The target was the cellulose/chitin binding protein BQ2027_MB2009 of Mycobacterium bovis.

Target sequence (residues cited without a prefix): ATARATLSVTSTWQTGFIARFTITNSSTAPLTDWKLEFDLPAGESVLHTWNSTVARSGTHYVLSPANWNRIIAPGGSATGGLRGGLTGSYSPPSSCLLNGQYPCT

Starting antibody Fv (heavy chain H: and light chain L:, each numbered sequentially): VH: QVQLVQSGAEVKKPGSSVKVSCKASGGTFSSLESNWVRQAPGQGLEWMGGIIIPSGKANYAQKFQGRVTITADKSTSTAYMELSSLRSEDTAVYYCARPDSDDFSYIYDLDVWGQGTTVTVSS VL: QSVLTQPPSASGTPGQRVTISCSGSSSNIGSNMVNWYQQLPGTAPKLLIYDVDKRPSGVPDRFSGSKSGTSASLAISGLQSEDEADYYCAAEDSSLDGAVFGGGIKLTVL

Co-folded model of the target and the binder:
Amino acid sequence: ATARATLSVTSTWQTGFIARFTITNSSTAPLTDWKLEFDLPAGESVLHTWNSTVARSGTHYVLSPANWNRIIAPGGSATGGLRGGLTGSYSPPSSCLLNGQYPCT
Amino acid sequence: QVQLVQSGAEVKKPGSSVKVSCKASGGTFSSLESNWVRQAPGQGLEWMGGIIIPSGKANYAQKFQGRVTITADKSTSTAYMELSSLRSEDTAVYYCARPDSDDFSYIYDLDVWGQGTTVTVSS
Amino acid sequence: QSVLTQPPSASGTPGQRVTISCSGSSSNIGSNMVNWYQQLPGTAPKLLIYDVDKRPSGVPDRFSGSKSGTSASLAISGLQSEDEADYYCAAEDSSLDGAVFGGGIKLTVL
């Protein structure tokens, strides 16, 4: 049993998109201080997040927990999302990793 | 300060449909989402569905799937909720609600509410 | 039936601290933010607490929110007569792909 994350777009329009994430702890120990990182193609950016904070380096983004979801109990999950900016056609995030280790599904 | 103004009270027969409007005024219709919540007499609040206004994409509570349609018209700053195949248990006050557009903090932070529209379904 | 469970009523006296509970599951309160709404008779609900523990402008600091596990609480310190109202918890539910409310709790100030 391990931790896993999903990052899925739920809506797009000509100038933006909404994506949602879920982080699931399937292990027997608490998952603490999780991070979710990914790349966005040119023309896409993160404008706002909820249930997380965001740091950007070039086209790379790292989502860190809010204070209240920093610890995910065994069998539990944390969810959140982001609003992105978009110029041109939407392409999904790439290189998505949970804790630098687990590819997003 | 943004205000949401809803259409007036309606009396409907079972089997018919109702369409309630919700017009934003005193601000912009740029908020990402508009939501609909109803409250039957003496009962609690019940989320019906919402729409992401820029995309036109709506999502609905399973209980109302197939009977409810939520739409928005950006040119008139108005959202709509239409409920079909009305039954007596659909008698309720229907509210529109949304996040403050200046914040974009969370799509279910319902901090601006319309005044409510009473729909009565009787034969 | 509401997805989130609240007791139907609570009471307190002026000046008292009252705690109002809300029970959910891992798909809603356990993994998502919790909001609280206050509803005075004959009026639309008012957002009282968002993001678990944050207050909108104009809400007094005697209102506070918290959550632990799959349960959330609204605390009202220094209870006042105008606090007599219905209180609803709300959260996103990931399994239902939408928002869910508690059944509401009527707070009486004695």

All structures were computer models, and all effects on binding were predicted from them rather than measured.

The first round substituted H:phenylalanine 104 to glutamate and L:methionine 33 to leucine, and the variant was predicted to bind worse than the starting design. H:Phe104 had only grazed His48, whereas L:Met33, in CDR-L1, had rested against Trp50, Asn51 and Trp68. Shorter, branched leucine may have fitted that patch poorly, but the variant could not be placed reliably, and neither substitution could be blamed alone.

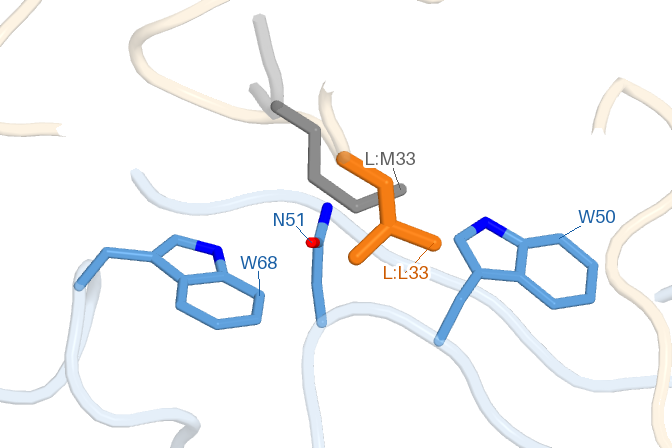
L:methionine 33 to leucine beside Trp50, Asn51 and Trp68, with the old side chain gray, the new one orange and target residues blue. Only one of the repeated predictions is pictured each time, with dashes for its possible hydrogen bonds; the text counts only contacts that most of the models share.

In round two, H:lysine 57 to glutamine and L:glutamate 92 to glutamine left predicted potency about the same. H:Lys57 had lain at the edge of Thr10 and Ser11, and L:Glu92 had formed a salt bridge with Arg20. Neutral glutamine cannot preserve that charge pairing, and no dependable model emerged to explain why this was tolerated.

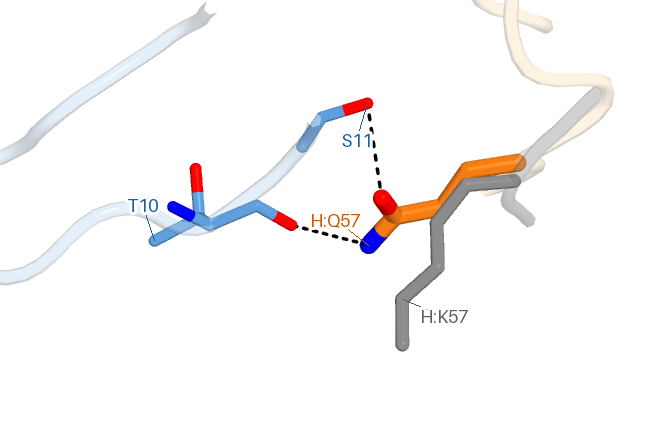
H:lysine 57 to glutamine near Thr10 and Ser11.

Round three evaluated H:leucine 32 to tryptophan with H:tyrosine 106 to phenylalanine, and computed binding roughly matched the running best. H:Leu32 had contacted Trp13 and Arg83, while H:Tyr106 had leaned on Trp50. Phenylalanine retains a ring suited to such packing, but the new contacts were too uncertain to interpret.

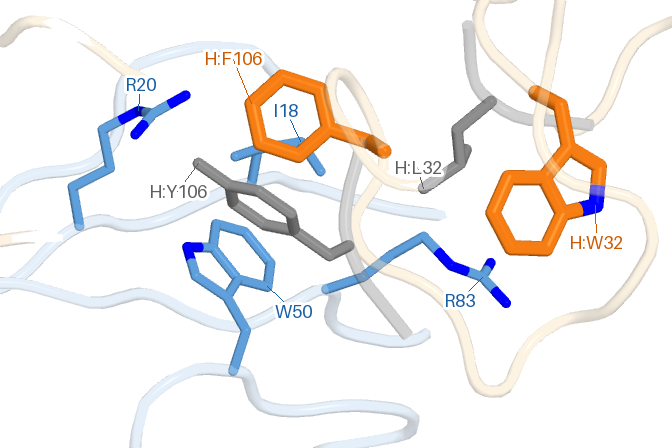
H:tyrosine 106 to phenylalanine and H:leucine 32 to tryptophan near Ile18, Arg20, Trp50 and Arg83, with the old binder superimposed on the new pose.

The round four mutant, H:leucine 32 to isoleucine with L:serine 31 to tyrosine, appeared neutral in the predictions. L:Ser31 had hydrogen bonded to Thr79 through its backbone. The tyrosine instead spread over Asn69, Ile72, Ser77 and Ala78 and bonded to the Ala73 backbone. H:Ile32 kept Arg83 but lost Trp13, which H:Ser31 picked up, suggesting an exchange of contacts without net benefit.

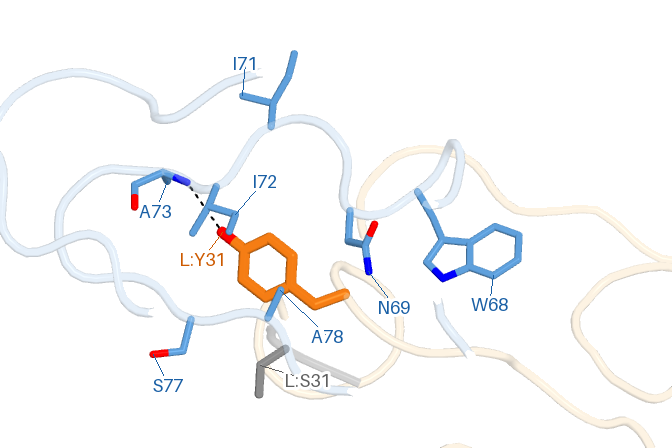
L:serine 31 to tyrosine among Asn69, Ile72, Ala73, Ser77 and Ala78.

Introducing H:proline 54 to valine, H:serine 55 to phenylalanine and H:tyrosine 108 to aspartate in round five was expected to weaken binding. In CDR-H2, H:Pro54 and H:Ser55 had both sat against Trp13, the serine also bonding to Ser11, while H:Tyr108 had scarcely reached Arg20. Losing proline's rigidity and serine's small polar side chain may have disturbed CDR-H2, although no trustworthy pose was available to support this. The starting design remained the running best.

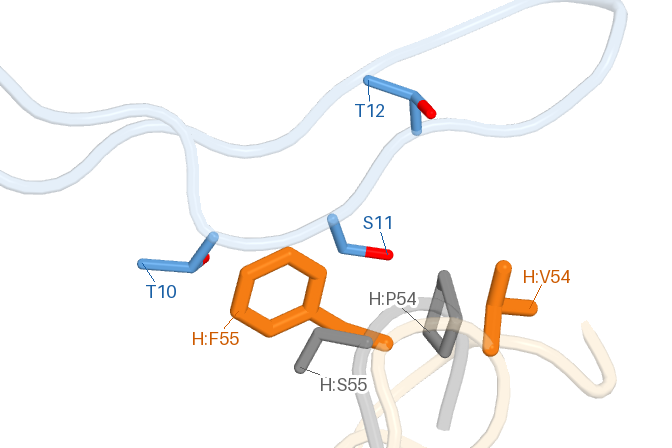
H:serine 55 to phenylalanine and H:proline 54 to valine near Thr10, Ser11 and Thr12, with the old binder superimposed on the new pose.

In round six, calculations indicated that H:aspartate 109 to threonine, L:serine 31 to alanine and L:methionine 33 to glutamine strongly favored complex formation, and this variant became the running best. L:Gln33 gave up methionine's contact with Trp50 but stayed against Trp68 and hydrogen bonded to Asn51. Nearby, L:Asp53 gained a bond to Asn67. L:Ala31 retained the backbone bonds to Thr79, which need no serine hydroxyl, and neither residue at H:109 made a persistent contact. Glutamine plausibly suited this mixed surface by combining methionine's reach with a polar amide tip, but its contribution was not isolated.

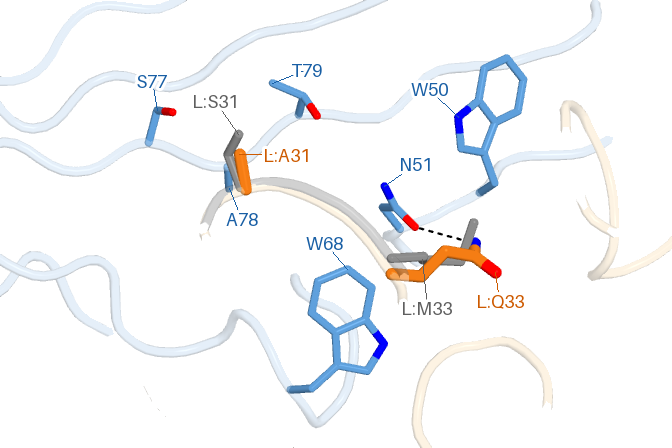
L:serine 31 to alanine and L:methionine 33 to glutamine with Trp50, Asn51, Trp68 and Thr79.

The round seven variant, H:aspartate 102 to tyrosine with H:aspartate 103 to tyrosine, was predicted to bind about as well as the running best. Both CDR-H3 aspartates had skirted His48. H:Tyr102 remained peripheral, and H:Tyr103 bonded to His48 only through its backbone, so neither ring appeared to find a pocket. Elsewhere, Arg83 gained a salt bridge with H:Glu33 but lost its packing with H:Leu32.

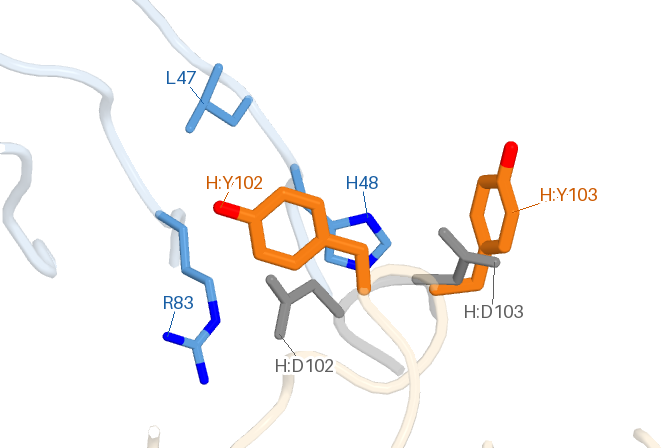
H:aspartate 102 to tyrosine and H:aspartate 103 to tyrosine near Leu47, His48 and Arg83.

In round eight, L:serine 94 to asparagine and L:aspartate 97 to glycine rendered the binder slightly more potent in the models, and both were carried forward. Neither CDR-L3 position had engaged the target steadily. L:Asn94 now touched and hydrogen bonded to Thr79, probably helped by its longer side chain, while L:Gly97 stayed unengaged. L:Ala31 and L:Asn32 each lost a bond to Thr79, which may explain why the gain was small.

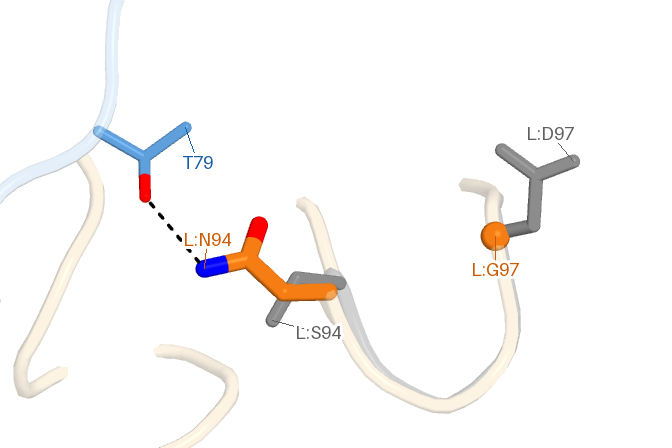
L:serine 94 to asparagine and L:aspartate 97 to glycine, shown with Thr79.

Round nine evaluated H:serine 31 to aspartate with H:glutamate 33 to aspartate. Predicted binding was slightly stronger, and the pair joined the running best. These CDR-H1 positions had lacked stable contacts, but H:Asp31 now made a backbone hydrogen bond to Arg83, which H:Asp33 lightly brushed. Added negative charge near the arginine may have helped, although no salt bridge appeared.

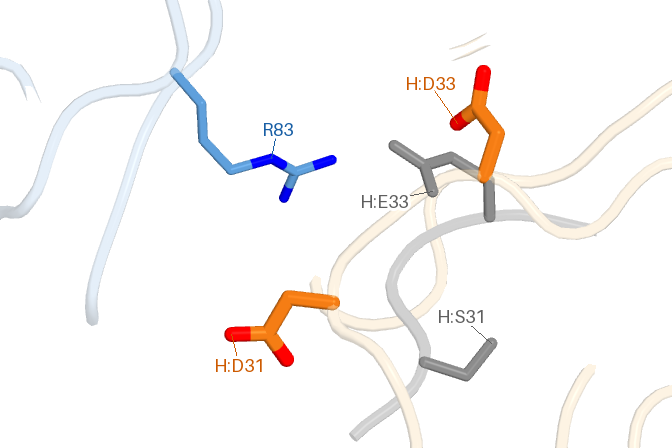
H:serine 31 to aspartate and H:glutamate 33 to aspartate beside Arg83.

The round ten mutant, H:lysine 57 to tyrosine with L:alanine 31 to glutamine, looked equivalent to the running best in computed affinity. L:Gln31 kept the backbone pairing with Thr79, added another bond to it and lay against Ser77. H:Tyr57, however, lost the bond that lysine had by then formed with the Thr10 backbone. The effects may have cancelled.

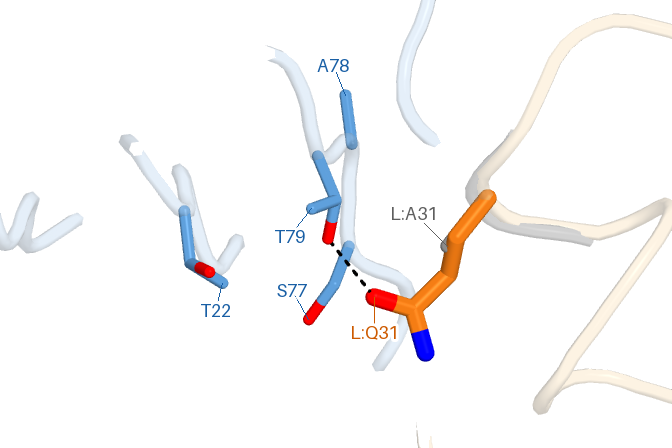
L:alanine 31 to glutamine near Thr22, Ser77, Ala78 and Thr79.

Adding H:aspartate 31 to serine, H:aspartate 103 to isoleucine and L:glutamine 33 to glycine in round eleven probably weakened predicted binding. H:Ser31 still bonded to Arg83, and H:Ile103 lost only a marginal contact with His48. Glycine, lacking a side chain, surrendered glutamine's bond to Asn51 and its close fit against Asn51 and Trp68. This seemed the likeliest cost, despite new packing between L:Asp51 and Trp68.

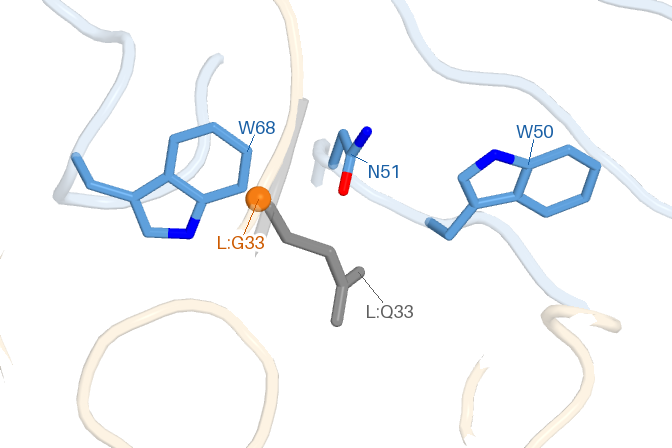
L:glutamine 33 to glycine beside Trp50, Asn51 and Trp68.

For round twelve, calculations indicated that H:aspartate 31 to leucine, H:isoleucine 107 to phenylalanine and L:alanine 31 to serine were together about neutral toward complex formation. H:Phe107 reached Ile18 and Trp50, which isoleucine had not, and L:Ser31 added contacts with Ala78 and Thr79. These gains were perhaps offset as H:Leu31 lost the bond to Arg83 and H:Ser55 lost its bond to Ser11.

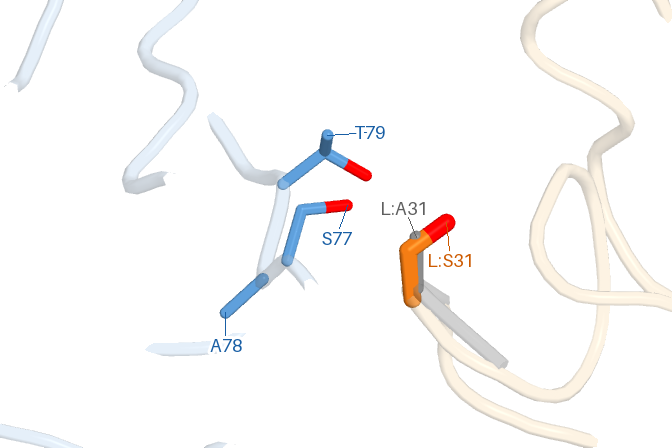
L:alanine 31 to serine alongside Ser77, Ala78 and Thr79.

The round thirteen variant combined H:isoleucine 107 to phenylalanine, L:asparagine 32 to aspartate and L:glutamine 33 to glycine, and its modelled binding was about unchanged. Glycine again gave up glutamine's contacts, but L:Asp32 bonded to both Asn51 and Thr79, which asparagine had merely skimmed. H:Phe107 this time lay against Arg20. Either addition could have compensated for the missing glutamine.

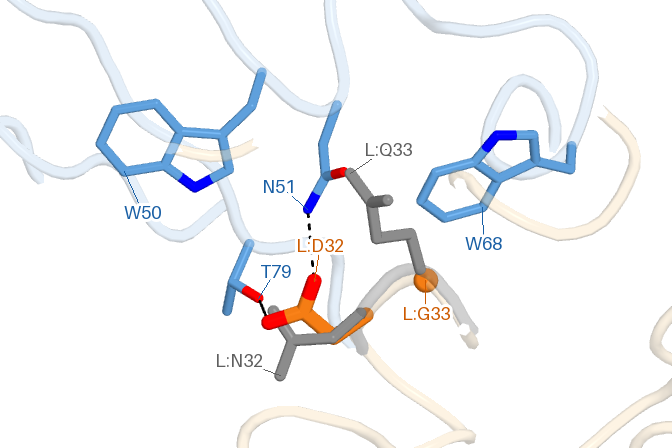
L:asparagine 32 to aspartate and L:glutamine 33 to glycine with Trp50, Asn51, Trp68 and Thr79.

In round fourteen, H:aspartate 31 to serine, L:asparagine 32 to glutamine and L:glutamine 33 to glycine lowered predicted potency. H:Ser31 preserved the backbone bond to Arg83, and L:Gln32 bonded to Asn51 and touched Thr79. However, L:Gly33 hardly reached Asn51 or Trp68, and CDR-L2 lost bonds from L:Asp51 to Trp68 and from L:Asp53 to Asn67. Replacing the Asn51 bond from the neighboring position was apparently insufficient.

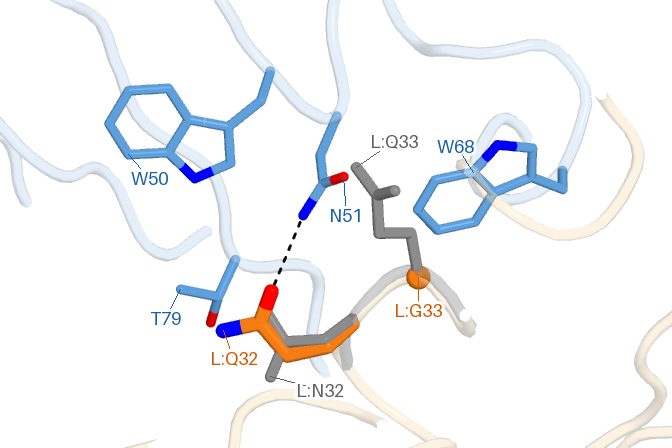
L:asparagine 32 to glutamine and L:glutamine 33 to glycine with Trp50, Asn51, Trp68 and Thr79.

Round fifteen evaluated H:serine 55 to asparagine with L:asparagine 32 to glutamine, and the binder was predicted to hold about as strongly as the running best. H:Asn55 traded serine's contacts with Ser11 and Trp13 for a bond to the Thr12 backbone. L:Gln32 again engaged Asn51 and Thr79, and its tolerance here suggested that it had not by itself caused the preceding decline.

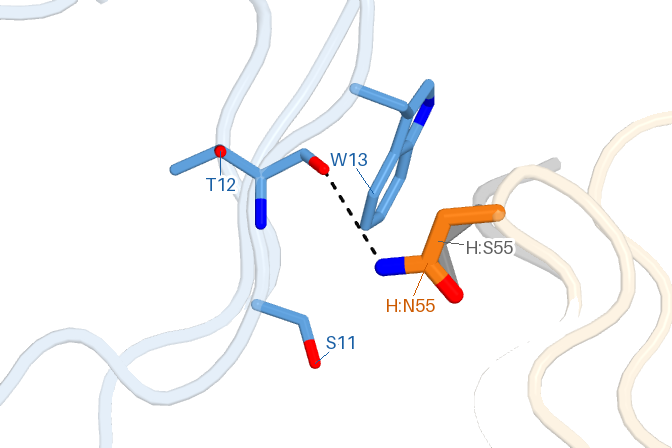
H:serine 55 to asparagine near Ser11, Thr12 and Trp13.

The best design overall was that of round nine, which accumulated the substitutions of rounds six, eight and nine and was predicted to bind far better than the starting antibody, with a confidently modelled interface.

Final sequence: VH: QVQLVQSGAEVKKPGSSVKVSCKASGGTFSDLDSNWVRQAPGQGLEWMGGIIIPSGKANYAQKFQGRVTITADKSTSTAYMELSSLRSEDTAVYYCARPDSDDFSYIYTLDVWGQGTTVTVSS VL: QSVLTQPPSASGTPGQRVTISCSGSSSNIGANQVNWYQQLPGTAPKLLIYDVDKRPSGVPDRFSGSKSGTSASLAISGLQSEDEADYYCAAEDNSLGGAVFGGGIKLTVL

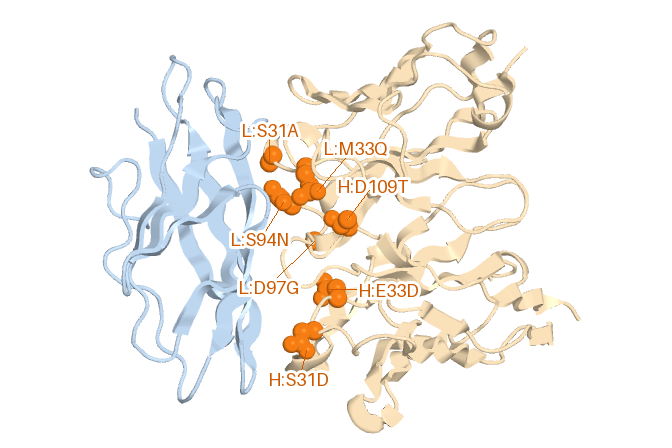
The final complex, with the target pale blue, the binder pale orange and side chains that differ from the start as orange spheres.

Taken together, the predictions favored a light chain that met Asn51 and Trp68 with a long, polar side chain. L:Gln33 filled that role, supported by L:Asp51, L:Val52 and L:Lys67 at Trp68 and by L:Asp53 at Asn67. Thr79 was held by the amide-bearing L:Asn94 and the backbone of L:31, where alanine sufficed. L:Glu92 paired with Arg20, although its charge was not shown to be essential. In the heavy chain, the favored design set nonpolar H:Ile52 and H:Pro54 against Trp13, small polar H:Ser55 at Ser11, H:Lys57 at the Thr10 backbone, aromatic H:Tyr106 on Trp50, and aspartates near Arg83. Although always tested alongside other substitutions, leucine or uncompensated glycine at L:33, and valine with phenylalanine at H:54 and H:55, emerged as choices to avoid. Extra aromatic rings at the periphery sometimes added contacts, but no variant carrying them improved predicted binding.